Student: The target is an mRNA interferase from the endosymbiont GvMRE of Glomus versiforme.

Its sequence is: MVKMKKSNKDNVRSTVSKGEVYWFDPLKKTEENVSPLVVILSGKVHNKFSSNVIFNTASSQNVETVRKFFEVACEIANKKIKVSASVIHMLRKKTFLEKAIYLGELRPEKVKEINEKIKLILDLD

The starting binder is an antibody Fv: VH: EVQLLESGGGLVQPGGSLRLSCAVSGIDFSTAFMNWVRQAPGKGLEWIGIIKLRGKTTYATWAKGRFTISRDNSKNTVYLQMNSLRAEDTAVYYCARLEIKFDGSSGIDLWGQGTLVTVSS VL: DIQMTQSPSSVSASVGDRVTITCQSSPSDIKIYFSWYQQKPGKAPKLLIYEASKLQSGVPSRFSGSGSGTDFTLTISSLQPEDFATYYCGGNSGYSLIVTFGGGTKVEIK

A model of the two together, with the target as the first chain:
């Protein structure tokens, strides 16, 4: 069991947690209404030991029309979003942490709902 | 009703320090990205810095080292600590919320009334 | 840091005139969220336009914004007496949230 305190050089945020929501816009957006919202999909072991993060995309648009098999209706900061469980990305953790802006985290029940969609989408047991 | 109310302004001598407060009500402060912006008499707007939801800050290059932004979510308050004040720091100081609109945009949509800081011998 | 160059510094116009104010940001490989603000004497600034062209709630439709990249324009299609004010462009970066304002344009009614 590791008991050492971290160095005072340690960054306040050196990783992410599953279900955290970020504003992440790595590319210039045109006039299309595409939300740069992302939701951390990767779990504790991956987030701790990997140099990468894995996330789903989300949108604040058309939130009343949720594709039942692929999307999950969620809420953060009293604003409705929908998470696209079938849209999965991977990025270097350092690059993500430098550019992403933390917005909040999903309720645990919504994280579980996304996980169930992932099981169906990837044909997992 | 939304209210951003700055306080703590006044007269201070050069080289002095001053701490401004901004009390926030009518919105969920825990989700607010809070800025400080100043305006010297007869001059334009000058951004000082921003504090993010978990306390990380970013400052204008000229403000680094002299100005510190902090927040206390239990009091719905954001602070501006100003040190080593100079005559050119005389200005009205505004607190302001930057809203990240989830459609991929953002803007400073809420402004306080401002508090005057005068730095004079 | 991003620089915003706003012009003209002042404009005199009559009620009913079309007024155009321009703003140019320094080149950047970082996306800039561009906004316009109105400030009346003795008052705090008020957001008019966000994301270059989107009208803030409660802002009259005679205000419009356009532009992309580095060149942006605020237009008042038919100037009203209450539009006498100073207008600022402003922008923030997408991931550091650094904010910069233009120098302002004072709109005076003849």
């Amino acid at each position: 069991m590791v008991k050492m305190k971290k160095s005072n050089k340690d960054n306040v945020r050196s990783t992410v947690s599953k279900g955290e929501v970020y504003w992440f816009d790595p590319l210039k957006k045109t006039e299309e209404n595409v939300s740069p919202l992302v939701v951390i999909l990767s779990g504790k072991v991956h987030n701790k030991f990997s140099s990468n993060v894995i996330f789903n995309t989300a949108s604040s648009q058309n939130v009343e029309t949720v594709r039942k098999f692929f999307e999950v209706a969620c809420e953060i900061a009293n604003k409705k979003i929908k998470v696209s469980a079938s849209v999965i990305h991977m990025l270097r953790k350092k690059t993500f942490l430098e550019k992403a802006i933390y917005l909040g985290e999903l309720r645990p029940e919504k994280v579980k709902e996304i996980n169930e969609k992932i099981k169906l989408i990837l044909d997992l047991d | 009703e939304v209210q951003l109310l700055e306080s703590g302004g006044g007269l201070v001598q050069p080289g002095g320090s001053l701490r401004l407060s901004c009390a926030v009500s009518g919105i969920d402060f825990s989700t607010a990205f809070m800025n400080w912006v100043r305006q010297a008499p007869g001059k334009g707007l000058e951004w000082i810095g921003i504090i993010k939801l978990r306390g990380k800050t970013t400052y204008a290059t000229w403000a680094k080292g002299r100005f510190t932004i902090s927040r206390d979510n239990s009091k719905n308050t954001v602070y501006l600590q100003m040190n080593s004040l100079r005559a050119e720091d005389t200005a009205v100081y505004y607190c302001a919320r930057l809203e990240i609109k989830f459609d991929g945009s953002s803007g400073i949509d809420l402004w306080g009334q401002g508090t005057l800081v005068t730095v004079s011998s | 840091d991003i620089q915003m160059t706003q012009s003209p510094s002042s404009v005199s116009a009559s009620v009913g005139d079309r007024v155009t104010i321009t703003c140019q940001s320094s080149p950047s490989d970082i996306k800039i969220y561009f906004s316009w603000y109105q400030q009346k004497p003795g008052k705090a600034p008020k957001l008019l336009i966000y994301e270059a062209s989107k009208l803030q709630s409660g802002v009259p439709s005679r205000f419009s914004g356009s532009g992309s990249g580095t060149d942006f324009t605020l237009t008042i299609s038919s100037l009203q007496p209450e539009d006498f004010a100073t207008y600022y462009c402003g922008g923030n970066s997408g991931y550091s949230l650094i904010v910069t304002f233009g120098g302002g344009t004072k709109v005076e009614i003849k």

Numbering runs sequentially along each chain. What is the site like?

Tutor: It lies mostly on strands, where the target offers hydrophobic Trp23, Leu37, Ile76, Ile81, Ile101 and Leu103, with charged Glu20, Asp25 and Lys79 nearby. All structures and effects on binding here are computed, not measured.

Student: What does the first trial, heavy-chain glycine 104 to serine, do?

Tutor: This CDR-H3 glycine grazes target Trp23 and Pro36. Predicted affinity falls sharply, so the starting design remains the parent sequence. No reliable pose emerges; perhaps the loop needs glycine's small size or backbone freedom.

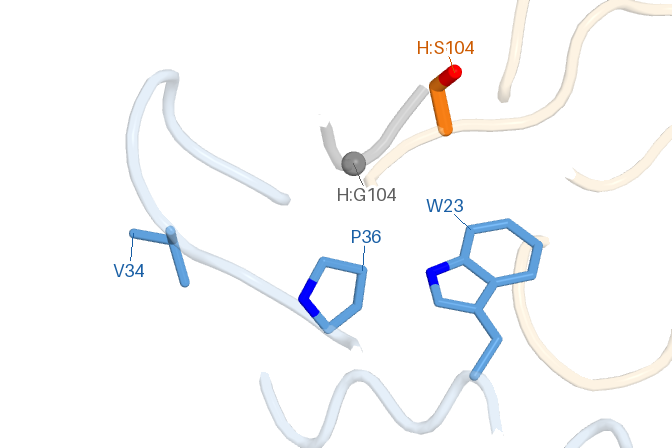
Heavy-chain glycine 104 to serine, old in gray and new in orange, with target Trp23, Val34 and Pro36 in blue. Here and below, any dashes link polar atoms that lie close in one sampled model; the text goes by what most predictions agree on, which may be fewer bonds.

Student: What about heavy-chain phenylalanine 102 to tyrosine with light-chain lysine 54 to asparagine?

Tutor: The phenylalanine nestles among target Leu37, Ile76, Lys79, Ile81 and Leu103, with a backbone hydrogen bond to Ser60. The lysine has no lasting contact. Predicted affinity falls, and the pose is uncertain. Tyrosine's hydroxyl may suit those greasy surroundings poorly, though this pair cannot isolate it.

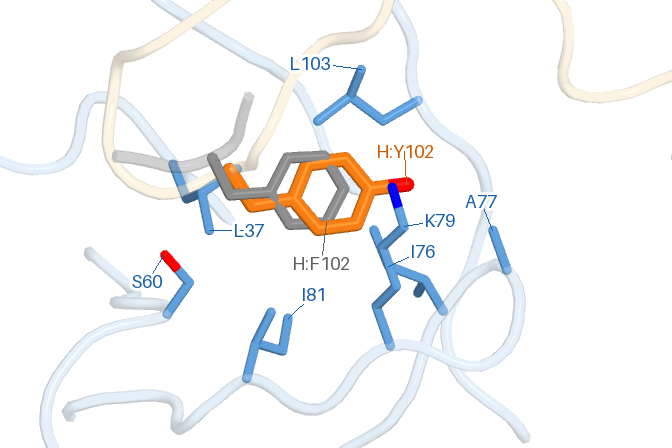
Heavy-chain phenylalanine 102 to tyrosine, with target Leu37, Ile76, Ile81 and Leu103.

Student: And heavy-chain aspartate 103 to serine with light-chain glycine 94 to serine?

Tutor: The aspartate makes a backbone hydrogen bond to target Ser60, while the glycine brushes Trp23 and Ile101. Predicted affinity rises, and both substitutions enter the parent sequence. Heavy-chain Ser103 has no persistent contact, but light-chain Ser94 rests against target Trp23. The added packing, the removed charge or both could be responsible.

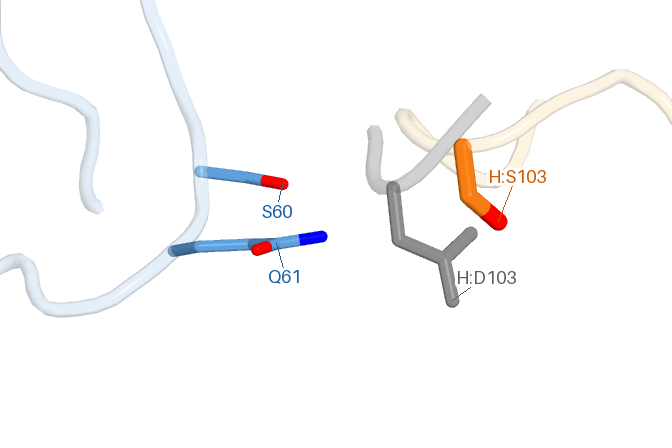
Heavy-chain aspartate 103 to serine, with target Ser60 and Gln61.

Student: What does heavy-chain phenylalanine 102 to tyrosine do alone?

Tutor: The ring contacts target Leu37, Ser60, Ile76, Lys79, Ile81 and Leu103. Predicted affinity falls steeply, with no dependable pose. Only a hydroxyl is added, suggesting that this pocket lacks room or a hydrogen-bond partner for it.

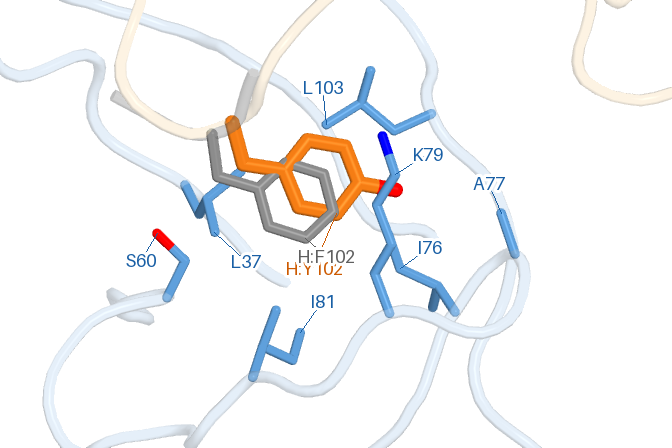
Heavy-chain phenylalanine 102 to tyrosine, with target Leu37, Ser60, Lys79 and Ile81.

Student: Suppose that same substitution comes with light-chain serine 28 to proline?

Tutor: The phenylalanine starts in the same pocket, and the CDR-L1 serine has no regular partner. There is a large fall in predicted affinity, and the binder cannot be placed reliably. The tyrosine could account for this, leaving proline's effect unknown.

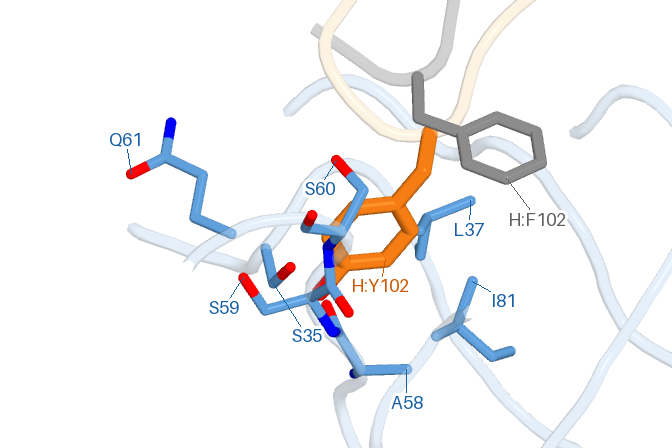
Heavy-chain phenylalanine 102 to tyrosine, overlaid on the earlier pose with target Ser35, Leu37, Ser60 and Ile81.

Student: How about heavy-chain arginine 54 to serine with light-chain tyrosine 33 to aspartate?

Tutor: The CDR-H2 arginine forms a salt bridge with target Glu20, hydrogen-bonds to Tyr22 and leans on Tyr102. The light-chain tyrosine lies against target Trp23. Predicted affinity falls a long way, leaving no trustworthy pose. Both replacements are probably too short to keep those contacts, and serine also lacks the charge.

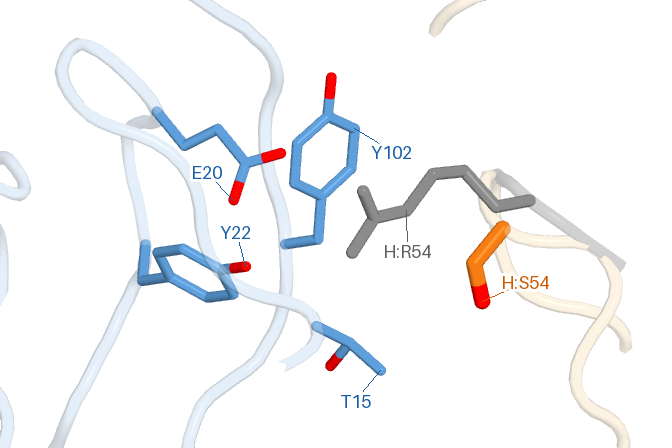
Heavy-chain arginine 54 to serine, overlaid on the earlier pose with target Glu20, Tyr22 and Tyr102.

Student: What follows from heavy-chain glycine 104 to glutamine with light-chain lysine 31 to histidine?

Tutor: The glycine only skims target Trp23, as the lysine does Asp25. Predicted affinity falls sharply, and the pose is unresolved. Such faint contacts explain little, but the result fits the earlier hint that heavy-chain position 104 prefers no side chain. The histidine may contribute too.

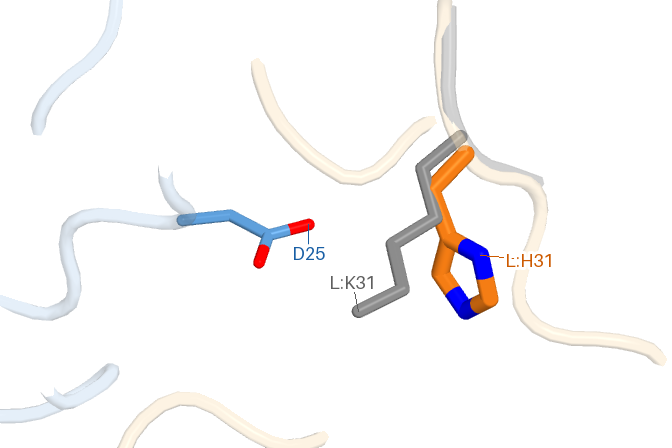
Light-chain lysine 31 to histidine, overlaid on the earlier pose with target Asp25.

Student: And heavy-chain phenylalanine 33 to leucine?

Tutor: This CDR-H1 ring covers target Ile101 and Leu103. With leucine, predicted affinity falls greatly and no convincing pose appears. Hydrophobicity alone seems insufficient; the broad, flat ring probably matters.

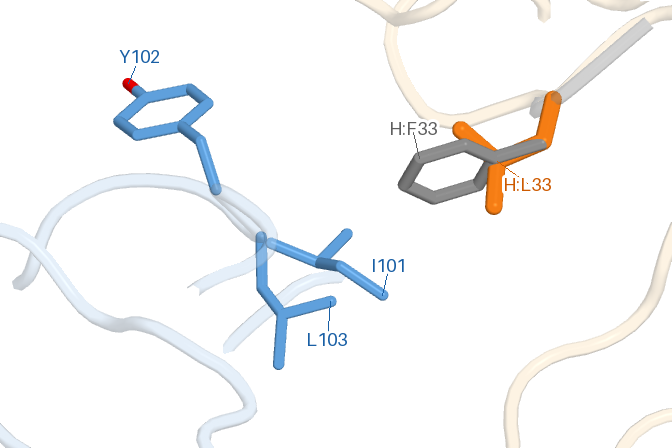
Heavy-chain phenylalanine 33 to leucine, overlaid on the earlier pose with target Ile101, Tyr102 and Leu103.

Student: What happens with heavy-chain isoleucine 100 to leucine?

Tutor: The isoleucine, in CDR-H3, sits against target Trp23 and Leu103. Predicted affinity rises, so leucine joins the parent sequence. It keeps target Trp23 and meets Ile101 in place of Leu103. The size is unchanged, so moving the branch point probably improves the fit.

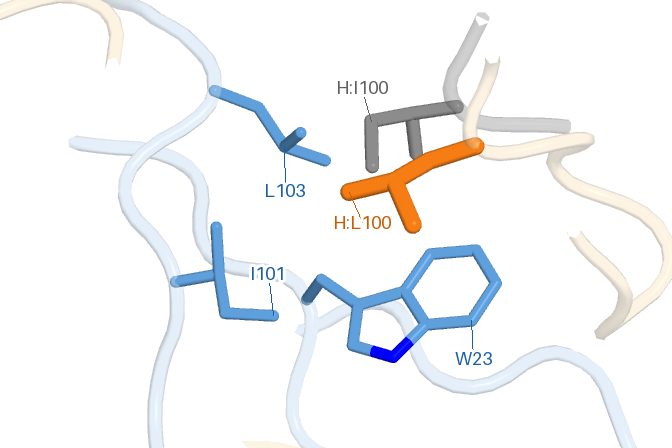
Heavy-chain isoleucine 100 to leucine, with target Trp23, Ile101 and Leu103.

Student: What of light-chain tyrosine 33 to arginine with light-chain serine 94 to leucine?

Tutor: The tyrosine now touches target Trp23 and hydrogen-bonds to Asp25; the serine has a backbone hydrogen bond to Trp23 and touches Asp25. Predicted affinity falls heavily. The arginine still meets target Trp23, but the leucine only grazes Trp23 and Ile101. The pose shifts, and light-chain Tyr95 leaves target Lys99. Losing both hydrogen bonds, perhaps through crowding, is a plausible cause.

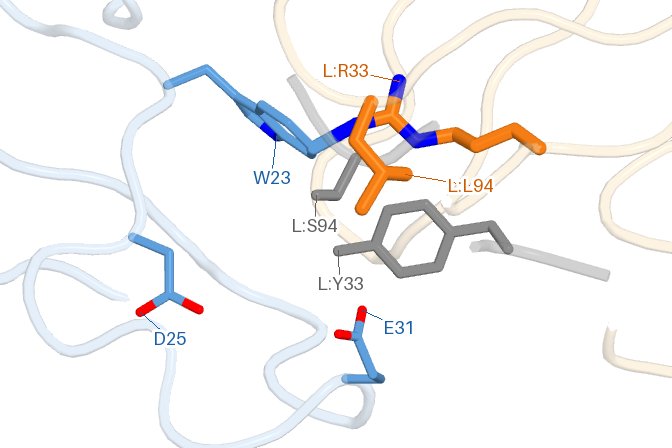
Light-chain serine 94 to leucine and tyrosine 33 to arginine, with target Trp23, Asp25 and Glu31.

Student: And heavy-chain serine 105 to tyrosine with light-chain leucine 97 to arginine?

Tutor: The serine scarcely reaches target Trp23, while the CDR-L3 leucine presses on Ile101. Predicted affinity falls far below that of the parent sequence, with no reliable pose. A charge beside target Ile101 could be costly, as could extra bulk near Trp23.

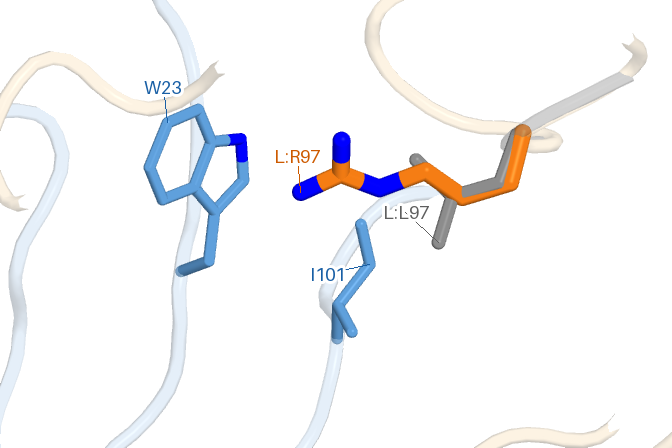
Light-chain leucine 97 to arginine, overlaid on the earlier pose with target Trp23 and Ile101.

Student: How does heavy-chain leucine 100 to tryptophan fare with light-chain serine 94 to alanine?

Tutor: The leucine contacts target Trp23 and Ile101; the serine has its backbone bond to Trp23 and touches Asp25. Predicted affinity falls steeply. The tryptophan meets target Trp23 and Leu103, while the alanine merely brushes Trp23 and Ile101. Light-chain Tyr33 loses target Trp23 and Asp25, although light-chain Tyr95 gains a hydrogen bond to the Asp25 backbone. The larger ring may disturb its neighbors, but alanine's share is unknown.

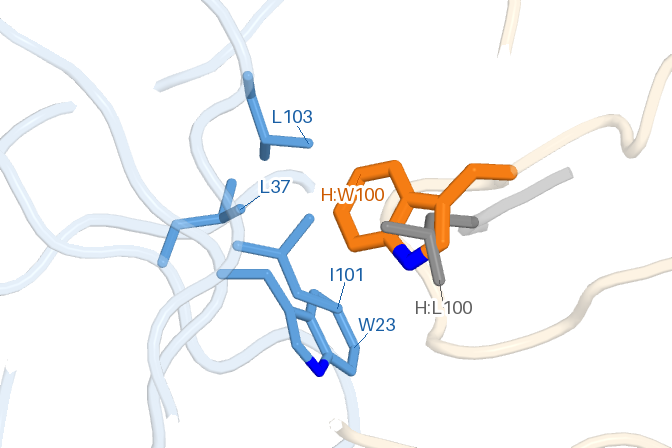
Heavy-chain leucine 100 to tryptophan, with target Trp23, Leu37, Ile101 and Leu103.

Student: What about heavy-chain phenylalanine 102 to leucine?

Tutor: The phenylalanine occupies its pocket, now with backbone hydrogen bonds to target Ser35 and Ser60. Predicted affinity falls. Leucine retains target Leu37, Lys79 and the Ser60 bond, but loses Ile76, Ile81, Leu103 and the Ser35 bond. It probably underfills a pocket where tyrosine seems too long or too polar.

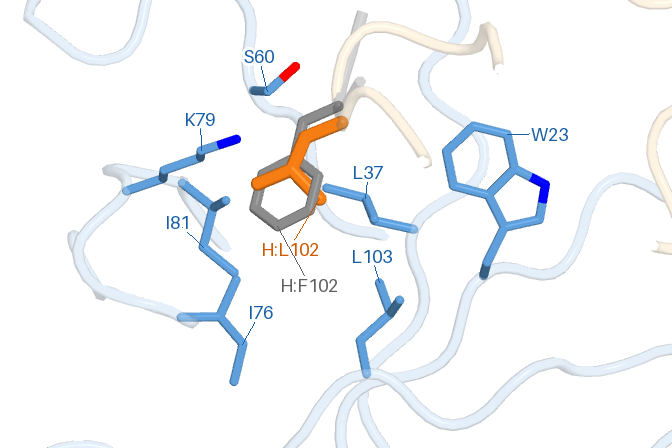
Heavy-chain phenylalanine 102 to leucine, with target Leu37, Ile76, Lys79 and Ile81.

Student: And heavy-chain phenylalanine 33 to isoleucine with heavy-chain glutamate 99 to lysine?

Tutor: The ring lies over target Ile101 and Leu103, and the glutamate forms a salt bridge with Lys79. The fall in predicted affinity is large, and the pose is uncertain. Isoleucine, like leucine, lacks the ring, while the new lysine would probably repel target Lys79. Either could be enough.

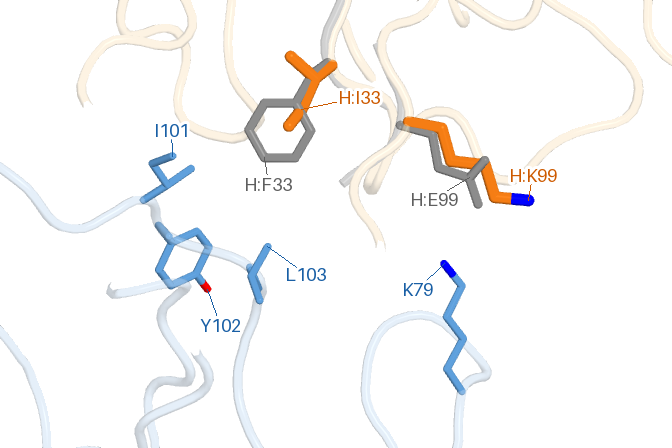
Heavy-chain phenylalanine 33 to isoleucine and glutamate 99 to lysine, overlaid on the earlier pose with target Lys79, Ile101 and Leu103.

Student: What does light-chain isoleucine 32 to arginine do?

Tutor: This CDR-L1 isoleucine has no consistent target contact. Predicted affinity rises, and the substitution is kept. Arginine forms a salt bridge with target Asp25. That apparently outweighs heavy-chain Phe102 losing target Leu103, and light-chain Ser94 losing its bond to target Trp23 and its contact with Asp25.

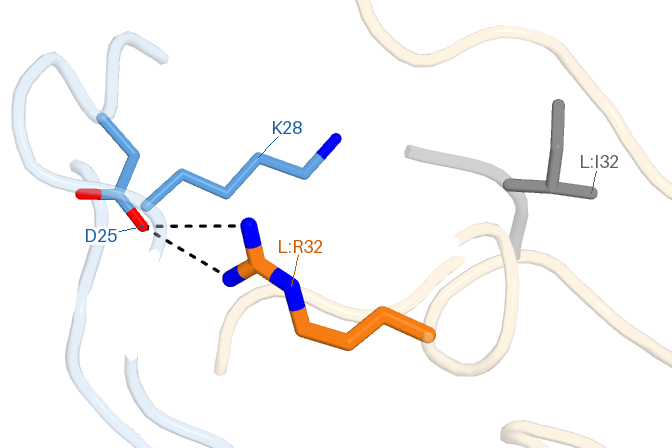
Light-chain isoleucine 32 to arginine, with the earlier binder overlaid on the variant's pose beside target Asp25 and Lys28.

Student: Which design comes out best overall?

Tutor: The one carrying heavy-chain Leu100 and Ser103 with light-chain Arg32 and Ser94. Its predicted affinity is far above the start's, and its interface is modelled with confidence.

Its sequence is: VH: EVQLLESGGGLVQPGGSLRLSCAVSGIDFSTAFMNWVRQAPGKGLEWIGIIKLRGKTTYATWAKGRFTISRDNSKNTVYLQMNSLRAEDTAVYYCARLELKFSGSSGIDLWGQGTLVTVSS VL: DIQMTQSPSSVSASVGDRVTITCQSSPSDIKRYFSWYQQKPGKAPKLLIYEASKLQSGVPSRFSGSGSGTDFTLTISSLQPEDFATYYCGGNSSYSLIVTFGGGTKVEIK

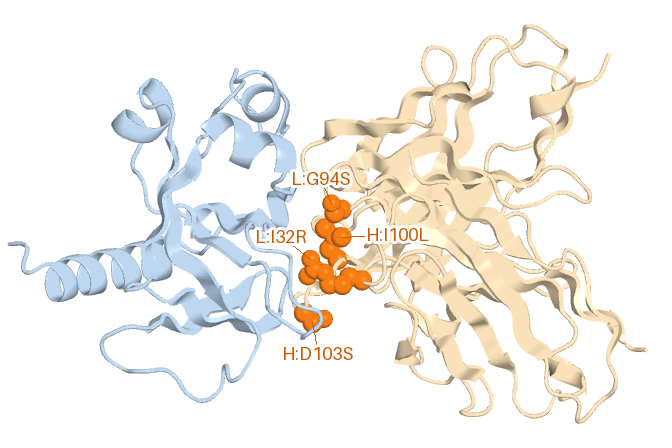
The final complex, with the target pale blue, the binder pale orange and the substituted side chains as orange spheres.

Student: So what does this target want from a binder?

Tutor: The predictions favor a closely fitted hydrophobic center. That means phenylalanine at heavy-chain 102 among target Leu37, Ile76 and Ile81, another at heavy-chain 33 over Ile101 and Leu103, and leucine at heavy-chain 100 against Trp23 and Ile101. Light-chain Leu97 and Tyr95 extend the packing to target Ile101 and Lys99.

Around that center they favor complementary charges: light-chain Arg32 for target Asp25, heavy-chain Arg54 for target Glu20, and heavy-chain Glu99 for target Lys79, though only the first is tested alone. Serines at heavy-chain 103 and light-chain 94 are favored as a pair.

They argue against adding a hydroxyl at heavy-chain 102, trading either phenylalanine for an aliphatic residue, or replacing heavy-chain Gly104. Less certainly, since those substitutions come paired, they disfavor extra bulk around target Trp23 and a charge against Ile101.